# Tuning a minibinder against a bacterial NERD domain-containing protein

The target, a NERD domain-containing protein: MDHFESIIATLLEAEGYWVRRSFKVNVTKEEKRQIGKHSIPRPEIDLLALHFSNNKVVALEAKSFLDSPGVKLAQLNEEHEVPQGRYKLFTSERYRKIVLSRLYQDLIACGMANSKTTISLGLAAGKVYQGKSEPIREFMEKRKWLFWSPEDIKQKVTSLADRGYENDPAIITAKILTR

The starting binder, 69 residues long: QSVPYREVKELLADSPAEFEEAIRLIRKLSAKYGVDEEDVLKLFVEDVREDPGATPERTLRQLRRAVAQ

A model of the two together, with the target as the first chain:
Amino acid sequence: MDHFESIIATLLEAEGYWVRRSFKVNVTKEEKRQIGKHSIPRPEIDLLALHFSNNKVVALEAKSFLDSPGVKLAQLNEEHEVPQGRYKLFTSERYRKIVLSRLYQDLIACGMANSKTTISLGLAAGKVYQGKSEPIREFMEKRKWLFWSPEDIKQKVTSLADRGYENDPAIITAKILTR
Amino acid sequence: QSVPYREVKELLADSPAEFEEAIRLIRKLSAKYGVDEEDVLKLFVEDVREDPGATPERTLRQLRRAVAQ
């Protein structure tokens, strides 16, 4: 179990999302061929967040980055013809279009989406290189993709911890640390 | 009773009270947001079975929060 993903899932749930973790997108053999990698494993979304009242779906990457200097804008705004690396949905337009189109069709088929539903990307980052969150926010907002910076996450955890009892380890820890 | 209905009942077989609560909340969610009850039942089943961190209790908590919005 990825504990950072668990924290982000809890925050999304508190904002009214129904959250699926480690969601695999069932791309077809033909779609894999169109991606340019017919042997690629099924795309996996860290957190798939559905908001029924807003007709929104977010395919969200949740990474703490605590074992590194943090995420850089350059890692997100690269353009790759053939999908590669850990940020394929951000860096490969062909991969992104095919995967999100399949996701939309699958959600329509099971009734979790309709013709008004929007699907967007998201990134929740526990650490940003040199604290330079604003360029990443601008990049993401221009594309209407969700971005939760380390400060956004801190604020959301603190706010949830202030609102009463939560039987969630991360929220209980935050309550203790901020009392 | 549909297949997803029976599957939710099976997933909550050890707690009939939680099953009854789940059904009430699914009906409320459906009425509030216009989502088909069968689709919410399917979402519940898929969440518990396919999400590696999911339990029926976690999924029920998500349902409570979704209705409360």

The site centred on the target's strand residues Trp18 and Arg20. Binder helix 3 lay against both, helix 4 covered Trp18 and reached the acidic Glu13 and Glu166, and helix 2 met the target loop carrying Phe52. All structures and binding outcomes here were computed, not measured. Below, residues belong to the binder unless assigned to the target.

## Around target Arg20 and Arg21

Round 1 put arginine in place of Pro52 and lysine in place of Gly53. This variant was predicted to bind worse than the start. Both loop residues had only grazed the target near its Arg21, and the variant could not be placed reliably. Charge repulsion or an altered loop shape may have been responsible.

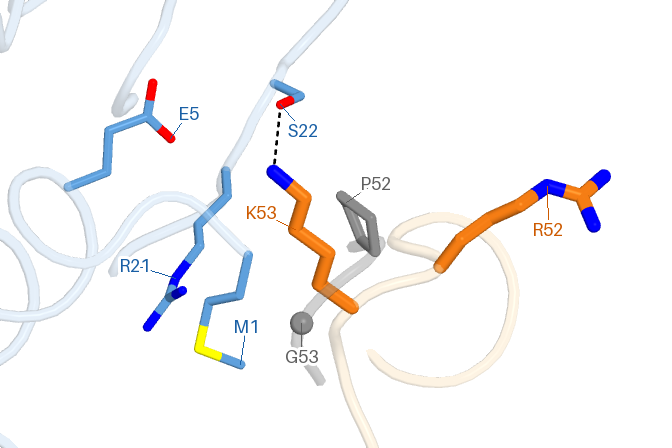
Arginine for Pro52 and lysine for Gly53 near target Met1, Arg21 and Ser22, with old side chains gray, new ones orange and target residues blue. In every panel, a dashed line is a polar contact in that particular model; the discussion ignores those that don't recur across predictions.

In round 2, leucine in place of Asp47 and glutamate in place of Asp51 yielded a looser predicted binder. Asp47, on helix 3, had formed a salt bridge with target Arg20, while Asp51, in the following loop, had hydrogen-bonded to the backbone of target Arg21. No dependable complex emerged, perhaps because these polar links were disturbed.

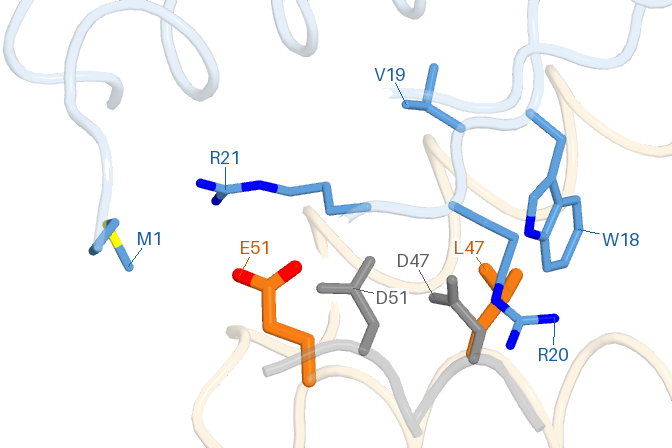
Leucine for Asp47 and glutamate for Asp51, overlaid on the earlier pose beside target Trp18, Arg20 and Arg21.

With serine in place of Val40 and aspartate in place of Arg58 in round 3, affinity was expected to stay about level. Helix 3 lost a glancing touch on target Met112, and helix 4 lost Arg58's salt bridge to target Glu13. The binder also sat differently, which clouded the comparison. The start remained the working design.

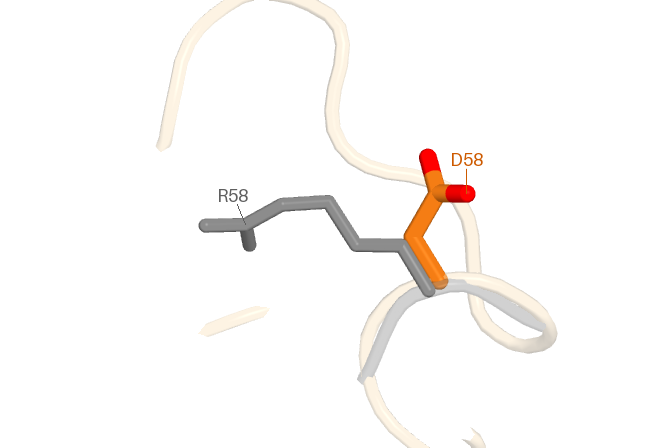
Aspartate for Arg58, with the old binder overlaid on the new pose.

Modelling of round 4 suggested that the binder lost affinity with alanine in place of Ser30 and threonine in place of Asp47. Ser30, on helix 2, had made no lasting contact, and threonine could not keep the salt bridge to target Arg20. Without a trustworthy structure, the cause stayed open.

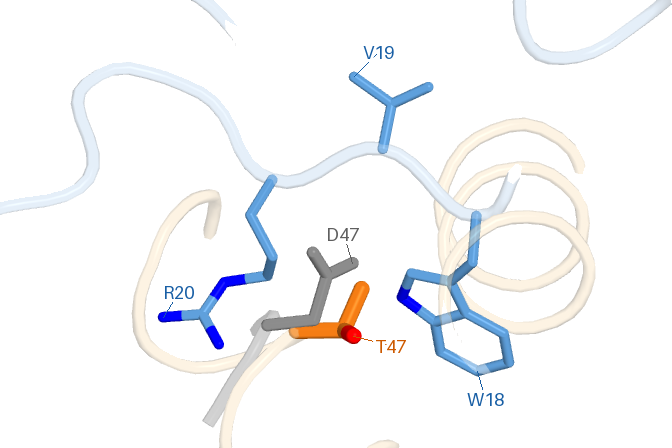
Threonine for Asp47, overlaid on the earlier pose near target Trp18, Val19 and Arg20.

Round 5 put leucine in place of Asp47 alone, and the predicted grip loosened. The variant found no clear placement. Leucine offers neither charge nor hydrogen bonding, so it probably made a poor neighbour for target Arg20.

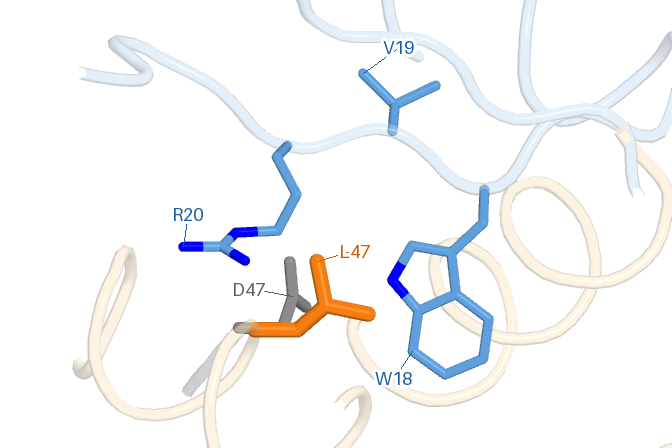
Leucine for Asp47, overlaid on the earlier pose near target Trp18, Val19 and Arg20.

## The target's Phe52 loop and acidic edge

The round 6 variant, with serine in place of Tyr33, was predicted to bind better and became the working design. On helix 2, tyrosine had rested against target Phe52 and Ser53, whereas serine touched only Phe52. The smaller side chain may have let the binder settle differently: Arg65 gained a salt bridge to target Asp168, although Asp47 stopped packing against target Arg20.

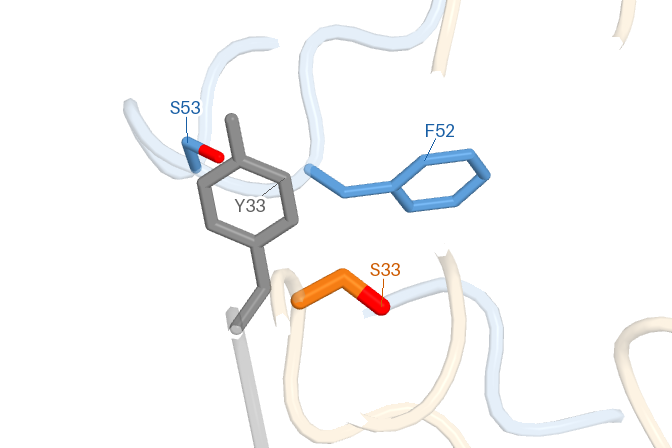
Serine for Tyr33 beside target Phe52 and Ser53.

In round 7, glutamate in place of Leu63 and valine in place of Arg65 yielded a far looser predicted binder, with no reliable arrangement. On helix 4, Leu63 had covered target Trp18, and Arg65 had paired with target Glu13, Glu166 and Asp168. Burying a charge by the ring, losing those pairings, or both could explain it.

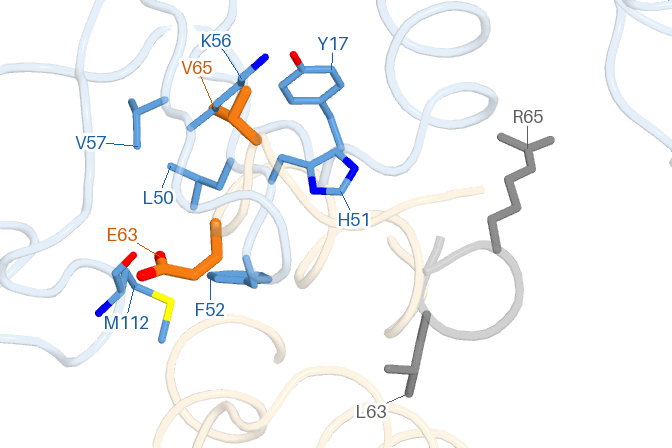
Glutamate for Leu63 and valine for Arg65, overlaid on the earlier pose with target Tyr17, Leu50, Phe52 and Met112.

With alanine in place of Gln69 in round 8, affinity was expected to stay roughly put. The terminal residue's contact with target Gly16 became faint, so it probably contributed little. The mutation was not kept.

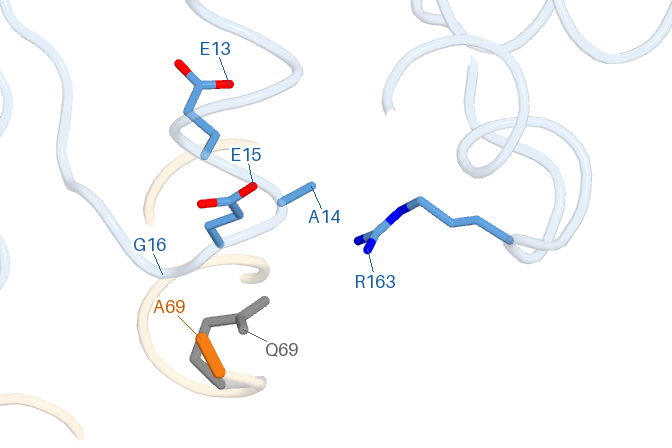
Alanine for Gln69 near target Glu15 and Gly16.

## Target Trp18 and its surroundings

Modelling of round 9 suggested a large gain in affinity with serine in place of Glu46 and valine in place of Ala66. Both were carried forward. On helix 3, Ser46 replaced a salt bridge to target Arg20 with a hydrogen bond. On helix 4, where alanine had hardly reached target Trp18, valine nestled against it and target Gly16. Asp47 also gained a hydrogen bond to that tryptophan. Fuller coverage of the ring plausibly helped, but neither mutation was tested alone.

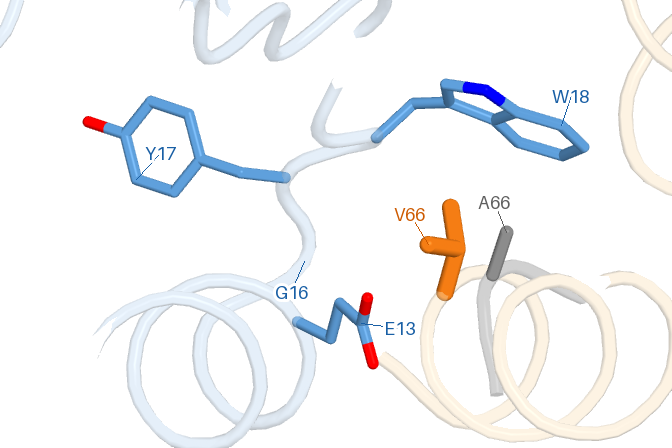
Valine for Ala66 beside target Gly16 and Trp18.

Round 10 put arginine in place of Thr59 and phenylalanine in place of Leu63, and the computed grip loosened greatly. Both original helix 4 residues had lain against target Trp18. The variant could not be positioned with confidence, possibly because the bulkier side chains crowded the ring.

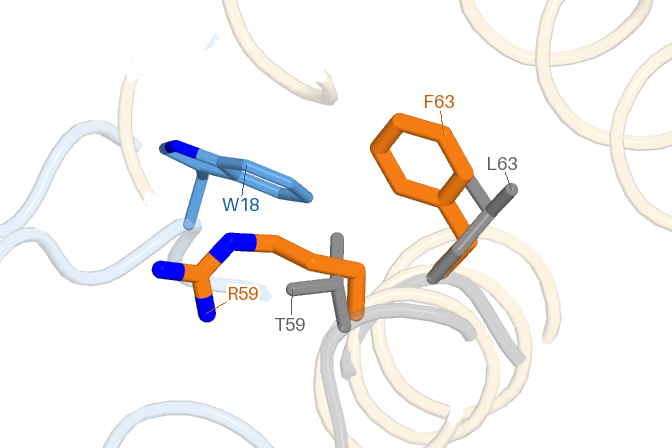
Arginine for Thr59 and phenylalanine for Leu63 beside target Trp18.

The round 11 variant, with glutamate in place of Asp39, was predicted to bind far worse. This helix 3 aspartate had skimmed target Cys110, Gly111 and Met112, and glutamate still skimmed Cys110 and Gly111. The contacts did not explain so large a loss.

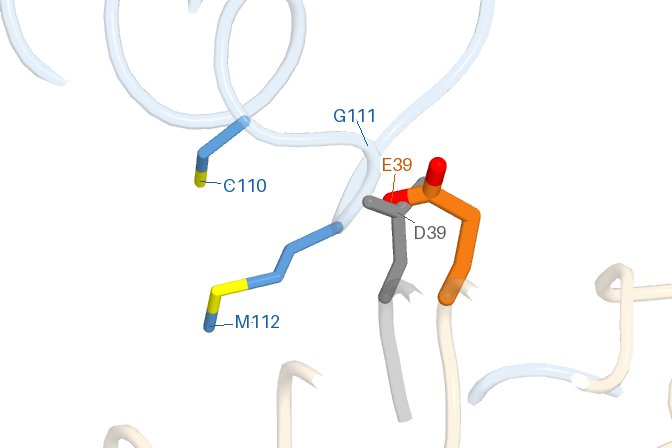
Glutamate for Asp39 near target Cys110, Gly111 and Met112.

In round 12, aspartate in place of Gly53 yielded a binder modelled as about equal to the working design, which stayed unchanged. Glycine had brushed target Arg21, whereas aspartate leaned on target Met1. Meanwhile Asp51 lost its hydrogen bond to target Arg21's backbone, so the effects may have cancelled.

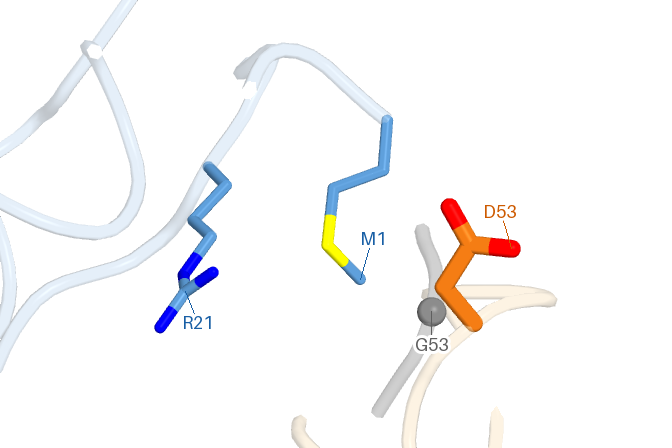
Aspartate for Gly53 near target Met1 and Arg21.

## Polar contacts along helices 3 and 4

With threonine in place of Asp47 and lysine in place of Arg65 in round 13, affinity was expected to rise greatly, and both joined the working design. Thr47 gave up the salt bridge to target Arg20 but packed against that residue, while still touching and hydrogen-bonding to target Trp18. Lys65 kept the bridges to target Glu13 and Glu166, lost the one to target Asp168, and avoided arginine's close approach to the positive target Arg163. Leu43 gained a backbone hydrogen bond to target Cys110.

Snugger packing or reduced repulsion could have contributed. Thr47 had also appeared in the weaker round 4 variant, so its value may have depended on the surrounding sequence.

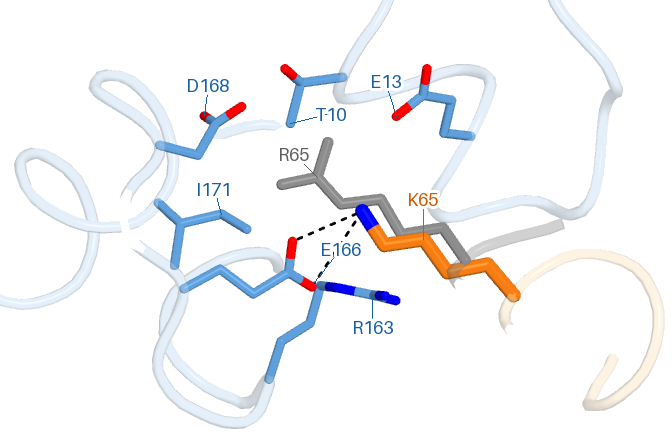
Lysine for Arg65 among target Glu13, Arg163, Glu166 and Asp168.

Modelling of round 14 suggested a large loss of affinity with asparagine in place of Asp51 and phenylalanine in place of Leu63. No convincing complex formed. Asp51 had by then acquired a salt bridge to target Arg20, which neutral asparagine could not preserve, and phenylalanine may again have crowded target Trp18.

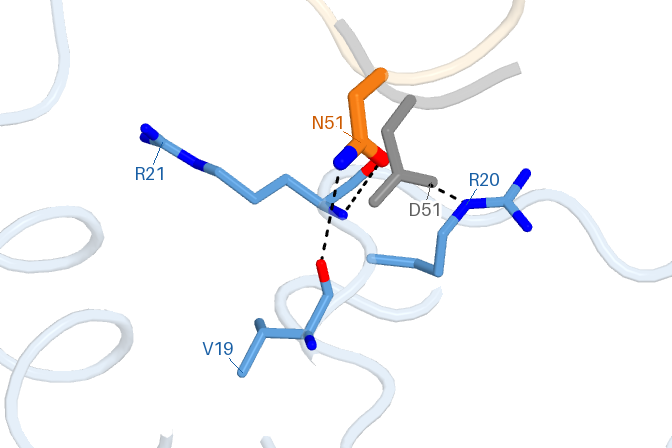
Asparagine for Asp51 beside target Val19, Arg20 and Arg21.

Round 15 put glutamine in place of Glu7 and asparagine in place of Gln62, leaving the predicted grip much as it was. Position 7, on helix 1, made no stable contact either way. On helix 4, the shorter Asn62 lost touch with target Trp18 but kept a hydrogen bond to the target backbone at Val19 and added another at Tyr17, perhaps an even trade. Neither was kept.

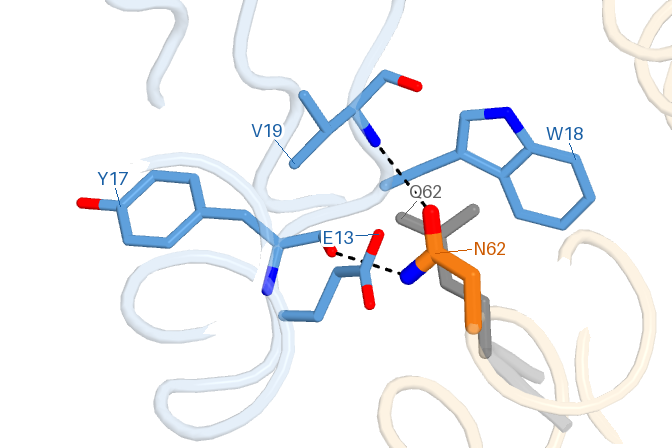
Asparagine for Gln62 near target Glu13, Tyr17, Trp18 and Val19.

The round 16 variant, with glutamate in place of Ser46 and glutamine in place of Asp51, was predicted to bind far worse, and its placement was uncertain. Ser46 had hydrogen-bonded to target Arg20 and the backbone of target Cys110, a fit that glutamate might not reproduce. Glutamine also removed a negative charge facing target Arg20.

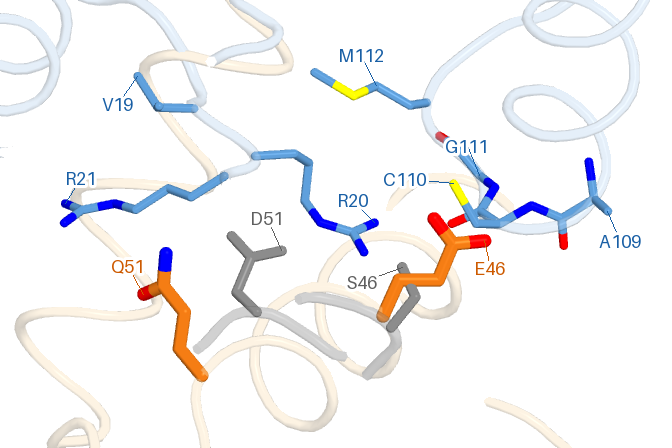
Glutamate for Ser46 and glutamine for Asp51, overlaid on the earlier pose near target Arg20, Arg21 and Cys110.

In round 17, proline in place of Leu63 and glycine in place of Lys65 yielded a far looser predicted binder with no settled orientation. The pair removed the side chains that met target Trp18, Glu13 and Glu166. Both replacements also tend to destabilize helices, so helix 4 itself may have suffered.

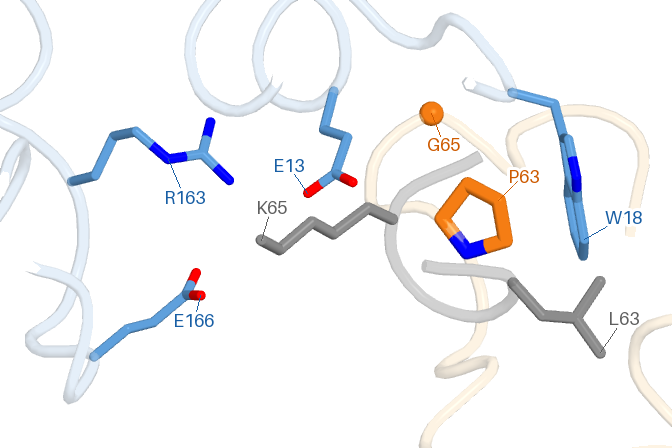
Proline for Leu63 and glycine for Lys65, overlaid on the earlier pose near target Glu13, Trp18 and Glu166.

With methionine in place of Ser46 and alanine in place of Lys65 in round 18, affinity was expected to hold about steady, and neither was adopted. Met46 lost serine's hydrogen bonds and only grazed target Arg20. Ala65 touched target Glu13 but made no salt bridges. New contacts from Arg61 to target Glu166 and Asn167, and from Gln62 to target Glu13, may have compensated.

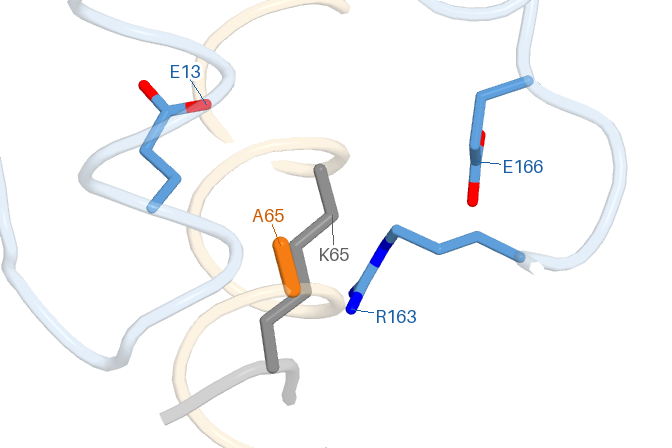
Alanine for Lys65 near target Glu13, Arg163 and Glu166.

## The whole interface

The best design overall came from round 13: QSVPYREVKELLADSPAEFEEAIRLIRKLSAKSGVDEEDVLKLFVSTVREDPGATPERTLRQLRKVVAQ

It carried Ser33, Ser46, Thr47, Lys65 and Val66, had a confidently modelled interface, and was predicted to bind far better than the start.

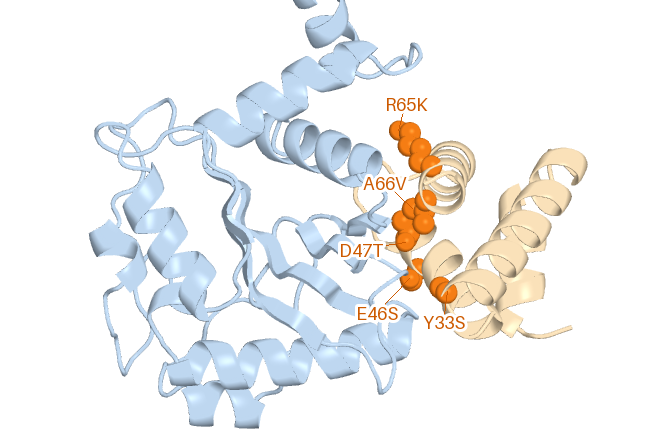
The final complex, with the target pale blue, the binder pale orange and side chains that differ from the start as orange spheres.

The predictions favored modestly sized side chains around target Trp18: hydrophobic Leu43, Leu63 and Val66, together with Thr47 and Thr59. At target Phe52, they preferred small Ser33 to tyrosine, alongside Leu29 and Val35. Target Arg20 was best served by hydroxyl-bearing residues at 46 and 47 and acids at 50 and 51. An amide at 62 reached the target backbone, and Lys65 suited the acidic edge, although its charge was dispensable in one combination.

They disfavored leucine at 47 and glutamate at 39, each tested alone. On the less direct evidence of paired mutations, they also argued against replacing Asp51, adding positive charges at 52 and 53, or putting a charged, aromatic or helix-breaking residue at 63.